Aspartates are awkward neighbours for a binder: burying one costs water, and something has to replace its hydrogen bonds. The site studied here, on the iron-regulated protein FrpC from Planktothrix, set a cluster of them beside exposed aromatic and aliphatic side chains, so a nanobody had to cover greasy surface while accommodating charge.

The target, possibly one domain of the full protein: MLSGDQGDDTLDGGEGNDILTGGQGNDWLVGAEGDDTLTGGAGNDRFYLASSFGNELITDFTNGADIIALTGGLTFEQLQITSFNDSTLIKIASSQQQLAELLGVDSRLIGKSNFVLG

The starting nanobody: QVQLQESGGGLVQAGGSLRLSCAGSGRTFSDLNLAWFRQAPGKEREFVSSIIGPSGFTVYRDSVKGRFTIARDNAANAVYLQMNSLKPEDTAVYYCAAQEFRDEDYYWGQGTQVTVSS

Both chains are numbered sequentially, without an antibody numbering scheme. All structures and outcomes here were computed, with a prediction of the interface standing in for an assay.

At the start, the nanobody's CDR1 lay against the target's Trp28, CDR2 stretched from Thr10 to Thr71, and CDR3 reached from Asp8 to the C-terminus. Each mutant was compared with the parent sequence, the best design up to that point. Mutations always refer to the nanobody.

## Mutant 1: N33F and S50A

Asn33 in CDR1 rested against the target's Trp28 and hydrogen-bonded to its Tyr48, while Ser50 in CDR2 bonded to the target's Thr71. With phenylalanine and alanine in their places, the design ranked worse. Its position on the target was uncertain. Neither new side chain can make those hydrogen bonds, which may have mattered.

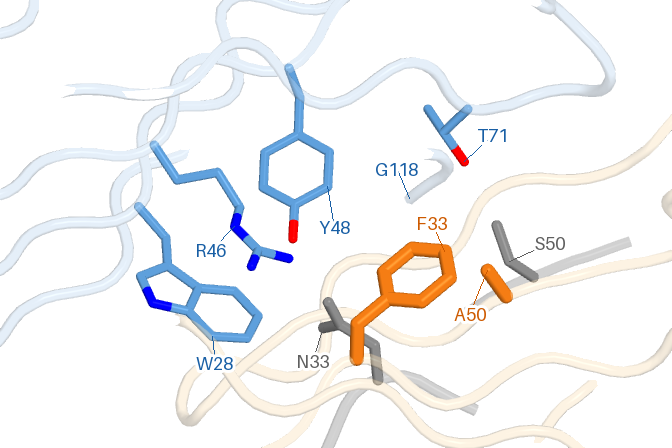
N33F and S50A near the target's Trp28, Tyr48 and Thr71, with old side chains gray, new ones orange and target residues blue. In every panel, a dashed line is a polar contact in that particular model; the text goes by what most predictions agree on, which may be fewer bonds.

## Mutant 2: N33L, P54N and E100D

Besides Asn33, this mutant changed Pro54 in CDR2, which touched the target's Thr10, and Glu100 in CDR3, which only grazed Trp28. The combination was predicted to be damaging, and no reliable pose emerged. Leucine is close to asparagine in size but lacks its amide, so lost polarity was one possible cause among several.

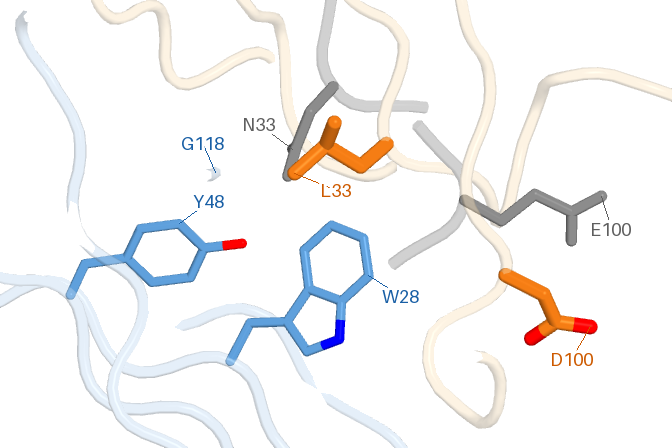
N33L and E100D beside the target's Trp28, Tyr48 and Gly118.

## Mutant 3: S50G and I52P

Both mutations fell in CDR2, where Ser50 bonded to the target's Thr71 and Ile52 leaned on its Tyr48. The modelled interaction got weaker, with no dependable placement. Glycine loosens a backbone and proline constrains it, so the pair may have distorted the start of the loop.

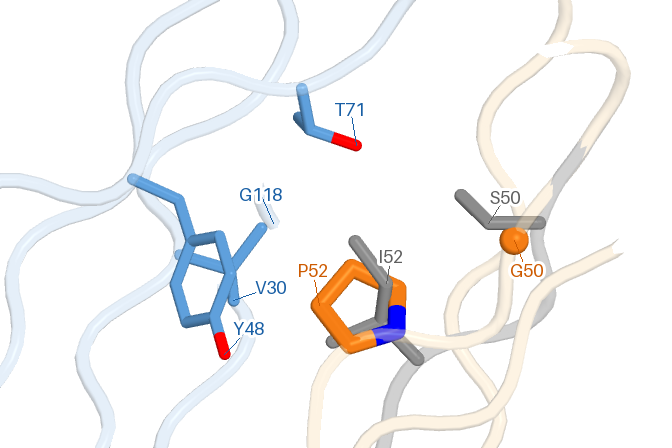
S50G and I52P with the target's Val30, Tyr48 and Thr71.

## Mutant 4: D103E and E104A

In CDR3, Asp103 hydrogen-bonded through its backbone to the target's Arg46, and Glu104 lay against Val116. This mutant ranked worse and could not be placed with confidence. Alanine would cover less of the valine, while glutamate, though it keeps the charge, might support the loop differently.

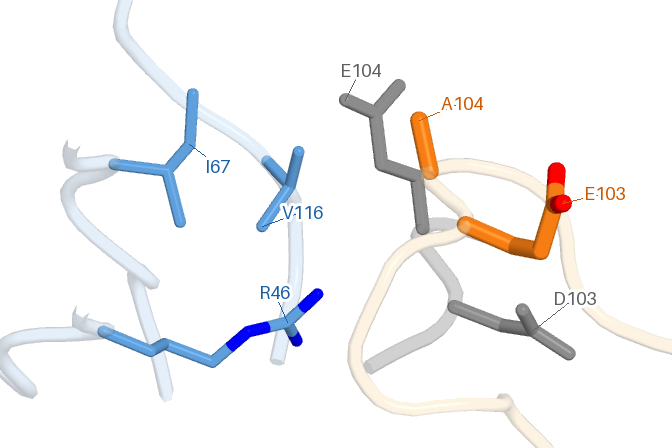
D103E and E104A near the target's Arg46, Ile67 and Val116.

## Mutant 5: S50F and D103Y

Aromatic rings replaced Ser50 and Asp103, the small polar partners of the target's Thr71 and Arg46. The modelled interaction became much weaker. There was no trustworthy pose to inspect, though either ring could have crowded its surroundings.

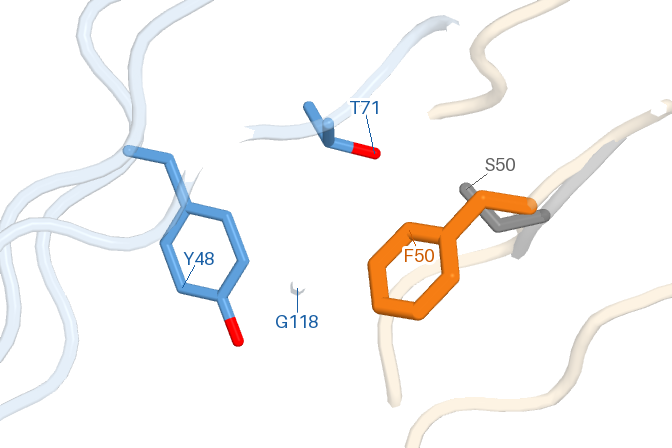
S50F overlaid on the parent's pose, near the target's Tyr48, Thr71 and Gly118.

## Mutant 6: R102G and D103S

Arg102 in CDR3 formed a salt bridge with the target's Asp8, and its neighbour Asp103 made the backbone bond to Arg46. Shortening both was predicted to be damaging, and the docking was left unresolved. The mutant had plausibly lost both a charge pairing and some loop rigidity.

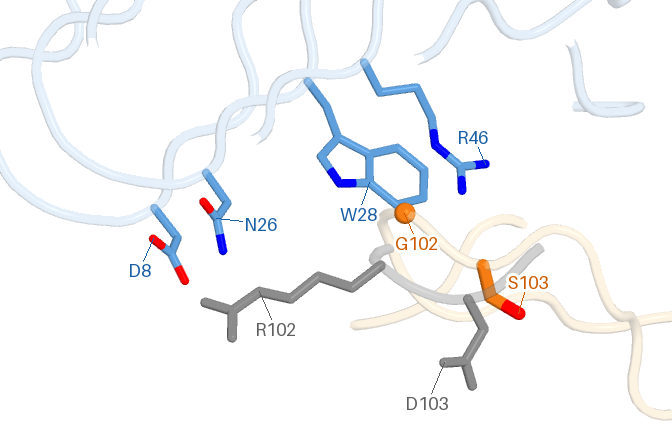
R102G and D103S overlaid on the parent's pose, with the target's Asp8, Trp28 and Arg46.

## Mutant 7: N33Y, F57K and Y106I

Along with Asn33, this mutant altered Phe57 in CDR2, which covered the target's Asp12, Val30, Ala32 and Phe53, and Tyr106 in CDR3, which bonded to the backbone of Gly118. It ranked far worse. With every CDR changed and no credible pose, the loss could not be assigned to one mutation.

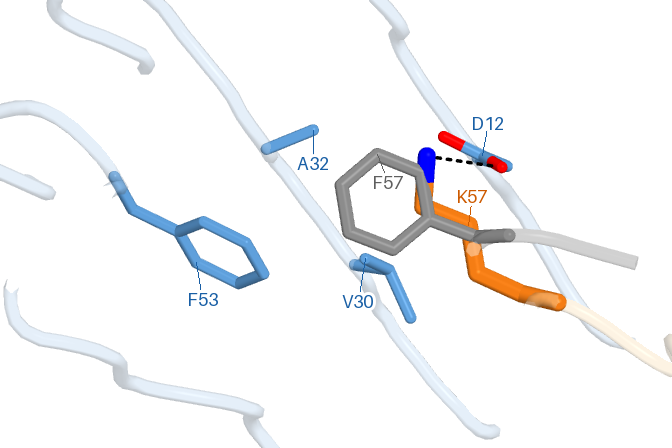
F57K facing the target's Asp12, Val30, Ala32 and Phe53.

## Mutant 8: F57R, F101R and E104L

Phe57 lay on that same largely hydrophobic patch. In CDR3, Phe101 touched the target's Trp28 and bonded to it through the backbone, while Glu104 met Val116. The three mutations together were predicted to be advantageous, and this mutant became the parent sequence.

Arg57 traded the broad patch for a salt bridge with the target's Asp12. Arg101 stayed against Trp28, reached Asp8, and hydrogen-bonded to Thr10 and the backbone of Asp9, with its own backbone now bonding to Arg46. Leu104 gave Val116 a nonpolar partner. Elsewhere, the nanobody's Asn33 switched its hydrogen bond from Tyr48 to the backbone of Gly118, and Tyr106 gained contact with Leu117. Swapping an acid for leucine and adding positive charge probably suited this acidic target, though no mutation was tested alone.

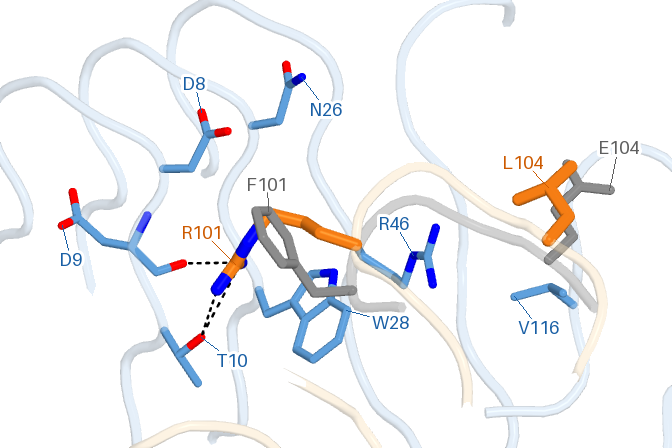
F101R and E104L among the target's Asp8, Asp9, Thr10, Trp28, Arg46 and Val116.

## Mutant 9: S50I, R57G and Q99G

Ser50 bonded to the target's Thr71, Arg57 paired with Asp12, and Gln99 in CDR3 bonded to the backbone of Leu117. Replacing them was predicted to be severely damaging. No convincing arrangement was found, perhaps because polar contacts had been stripped from widely separated parts of the interface.

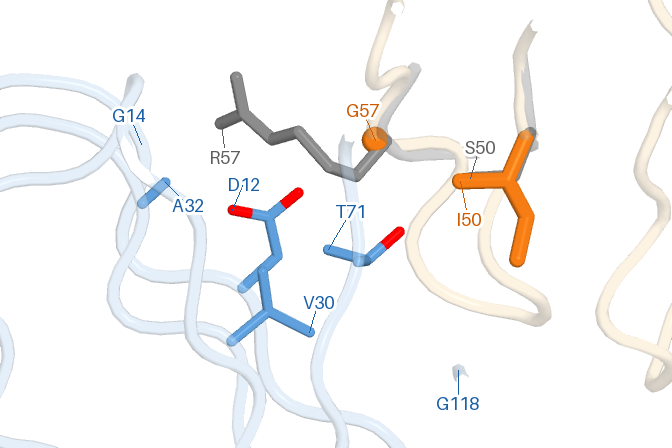
S50I and R57G overlaid on the parent's pose, near the target's Asp12, Val30 and Thr71.

## Mutant 10: L32G and Y106F

Leu32 in CDR1 only brushed the target's Trp28, while Tyr106 touched Leu117 and bonded to the backbone of Gly118. The modelled interaction got stronger, and both mutations were carried forward.

Gly32 remained at the fringe of the interface. Phe106 lost the hydrogen bond but lay against both Leu117 and Gly118. A plain ring may have settled more comfortably on this nonpolar end of the target, although an effect of glycine on CDR1's shape could not be excluded.

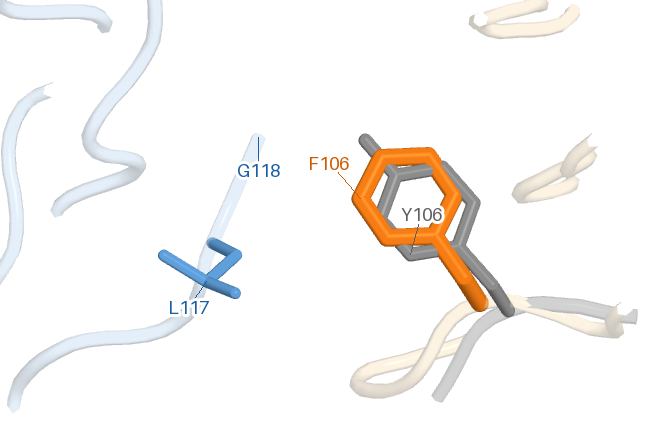
Y106F against the target's Leu117 and Gly118.

## Mutant 11: N33K and D103G

Asn33 now sat between the target's Trp28 and Gly118, and Asp103 still made its backbone bond to Arg46. The mutant ranked far below the parent sequence, without a reliable pose. Positive charge was apparently not helpful everywhere: lysine may have been too long for the space, or glycine may have slackened CDR3.

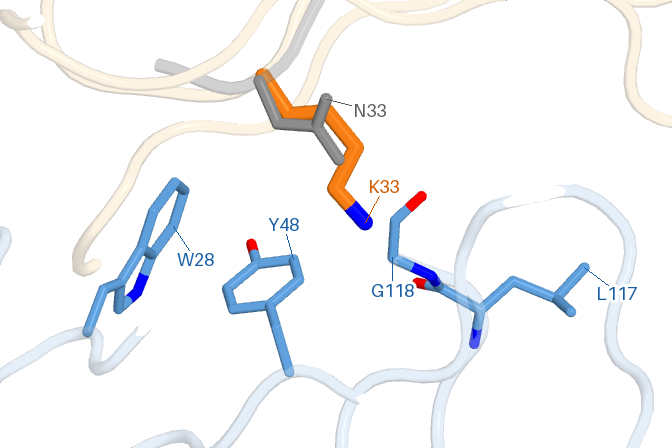
N33K overlaid on the parent's pose, with the target's Trp28, Tyr48 and Gly118.

## Mutant 12: P54S and E100D

Pro54 touched the target's Thr10, and Glu100 made only glancing contact with Trp28. The modelled interaction weakened sharply, and the placement became uncertain. Such modest contacts did not explain so large a loss.

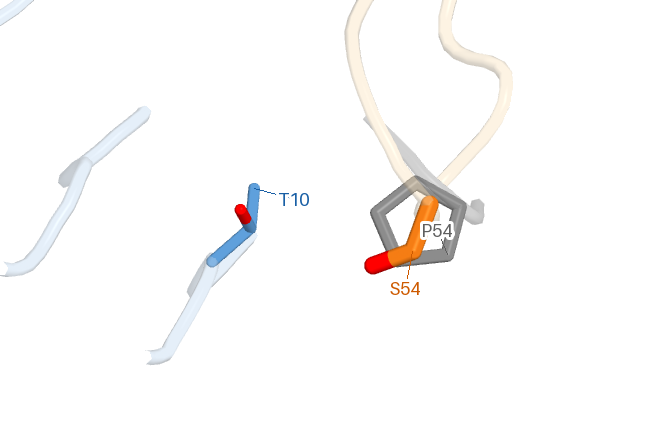
P54S overlaid on the parent's pose, beside the target's Thr10.

## Mutant 13: G32H and R101F

Gly32 lay at the edge of the target's Trp28, while Arg101 spanned Asp8, Asp9, Thr10 and Trp28. This pair ranked worse.

His32 found no lasting partner. Phe101 touched Asn26, Asp27 and Trp28 and made a backbone bond to Arg46, and the nanobody's Arg57 picked up Phe53, but the bonds to Asp9 and Thr10 were gone. Together with mutant 8, this suggested that position 101 benefited from a side chain able both to lie on tryptophan and to donate hydrogen bonds, though His32 may have shared the blame.

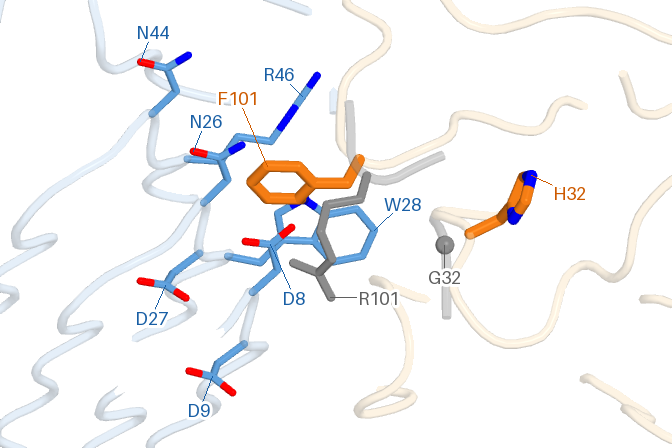
G32H and R101F near the target's Asp8, Asn26, Asp27, Trp28 and Arg46.

## Mutant 14: I52L and P54R

Ile52 now contacted both Trp28 and Tyr48 on the target, with Pro54 still on Thr10. The predicted damage was large, and no pose could be trusted. Leucine branches differently from isoleucine and may have fitted the aromatic pair poorly, or arginine may have been hard to accommodate.

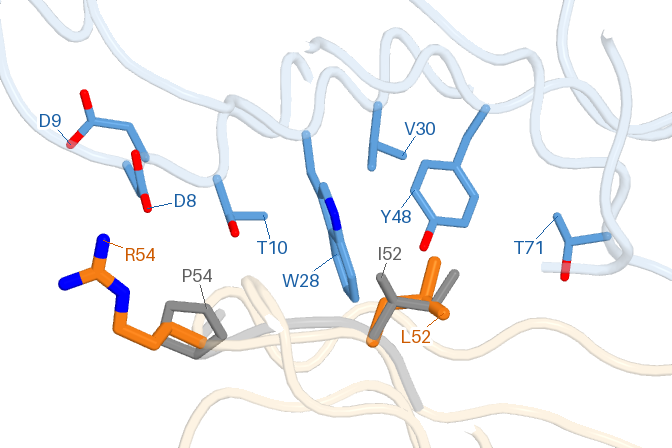
I52L and P54R overlaid on the parent's pose, near the target's Thr10, Trp28 and Tyr48.

## Mutant 15: I52V and L104F

Ile52, against the target's Trp28 and Tyr48, was shortened, while Leu104, against Val116, was enlarged. The design ranked far worse and had no well-defined placement. Both positions stayed hydrophobic, which suggested that shape mattered at one or both.

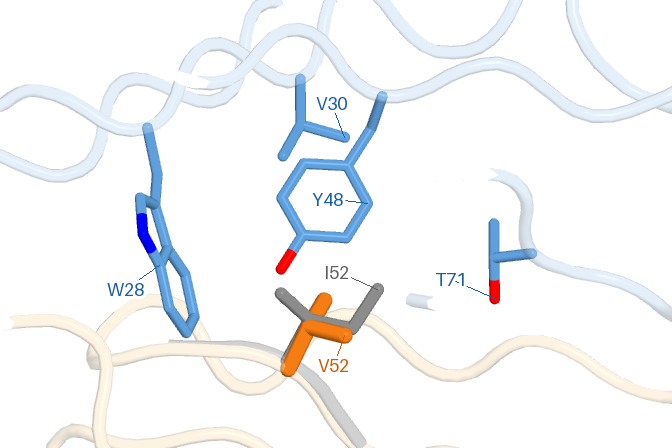
I52V overlaid on the parent's pose, with the target's Trp28, Val30 and Tyr48.

## Mutant 16: P54H and R57F

Pro54 rested on the target's Thr10, and Arg57 by now formed salt bridges with the target's Asp12 and Glu33. The mutant ranked better and took over as the parent sequence.

His54 extended the contact to Asp9, and Phe57 again covered Asp12, Val30, Ala32 and Phe53. Burying that patch may have been worth more than exposed salt bridges, which compete with water. If so, mutant 8 had improved mainly through its CDR3 mutations, although histidine could also account for the gain here.

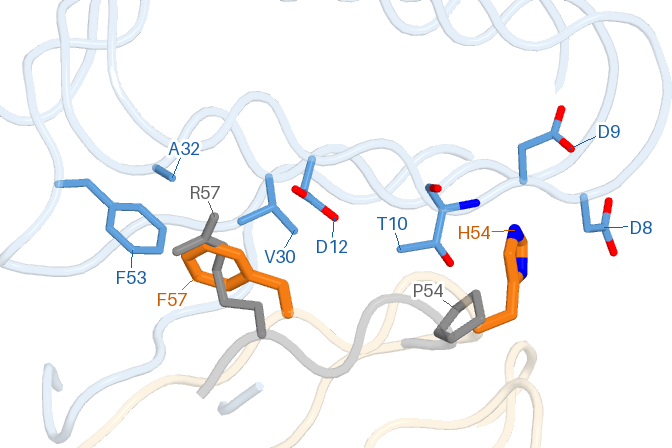
P54H and R57F with the target's Asp9, Thr10, Asp12, Val30, Ala32 and Phe53.

## Mutant 17: V59T and F106Y

Val59 in CDR2 touched the target's Thr71, and Phe106 lay on Leu117 and Gly118. Giving each a hydroxyl made the modelled interaction weaker.

Thr59 bonded to Thr71, Ser50 regained its bond to the same residue, and Tyr106 bonded to the backbone of Gly118. The nanobody's Ser55, however, lost a bond to Asp12. The new hydrogen bonds may not have repaid the cost of removing water from the hydroxyls, a reading consistent with mutant 10.

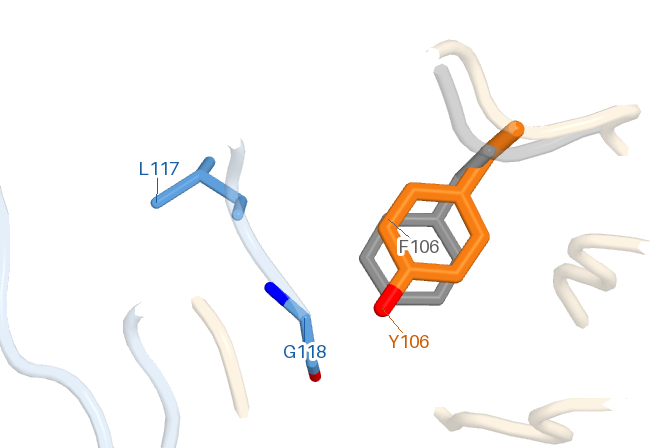
F106Y beside the target's Leu117 and Gly118.

## The resulting design

Mutant 16 was the best overall, differing from the start by L32G, P54H, F101R, E104L and Y106F. It ranked far better than the starting nanobody, although its predicted interface was only moderately confident.

Its sequence: QVQLQESGGGLVQAGGSLRLSCAGSGRTFSDGNLAWFRQAPGKEREFVSSIIGHSGFTVYRDSVKGRFTIARDNAANAVYLQMNSLKPEDTAVYYCAAQERRDLDFYWGQGTQVTVSS

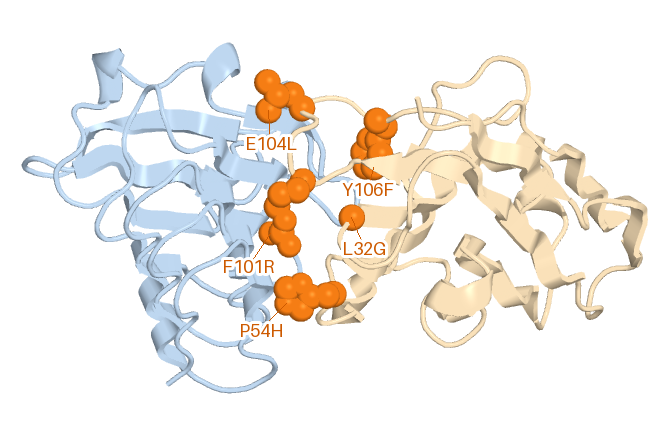
The final complex, with the target pale blue, the nanobody pale orange and side chains that differ from the start as orange spheres.

## What this target wants from a binder

The predictions favored well-fitted nonpolar side chains on the target's hydrophobic patches: Ile52 against Trp28 and Tyr48, Phe57 over Val30, Ala32 and Phe53, Leu104 on Val116, and Phe106 on Leu117 and Gly118. Val59 on Thr71 and the framework's Phe47 on Gly72 and Gly73 extended that coverage.

At the acidic edge, they favored hydrogen-bonding side chains. Arg101 linked the target's Trp28 to Asp8, Asp9 and Thr10, His54 lay on Asp9 and Thr10, and Ser55 bonded to Asp12. Asn33 and Gln99 held the target's C-terminal backbone, while the backbone of Asp103 engaged Arg46.

Every mutant that replaced Asn33, Ser50, Ile52 or Asp103 ranked worse, as did those with alanine or phenylalanine at 104 and the one adding hydroxyls at 59 and 106. Mutations always came in combination, so these are cautions and not proof about single positions. On balance, the predictions argued against adding bulk at the small polar positions, reshaping the fitted aliphatic ones, or giving up nonpolar contact merely to gain a hydrogen bond.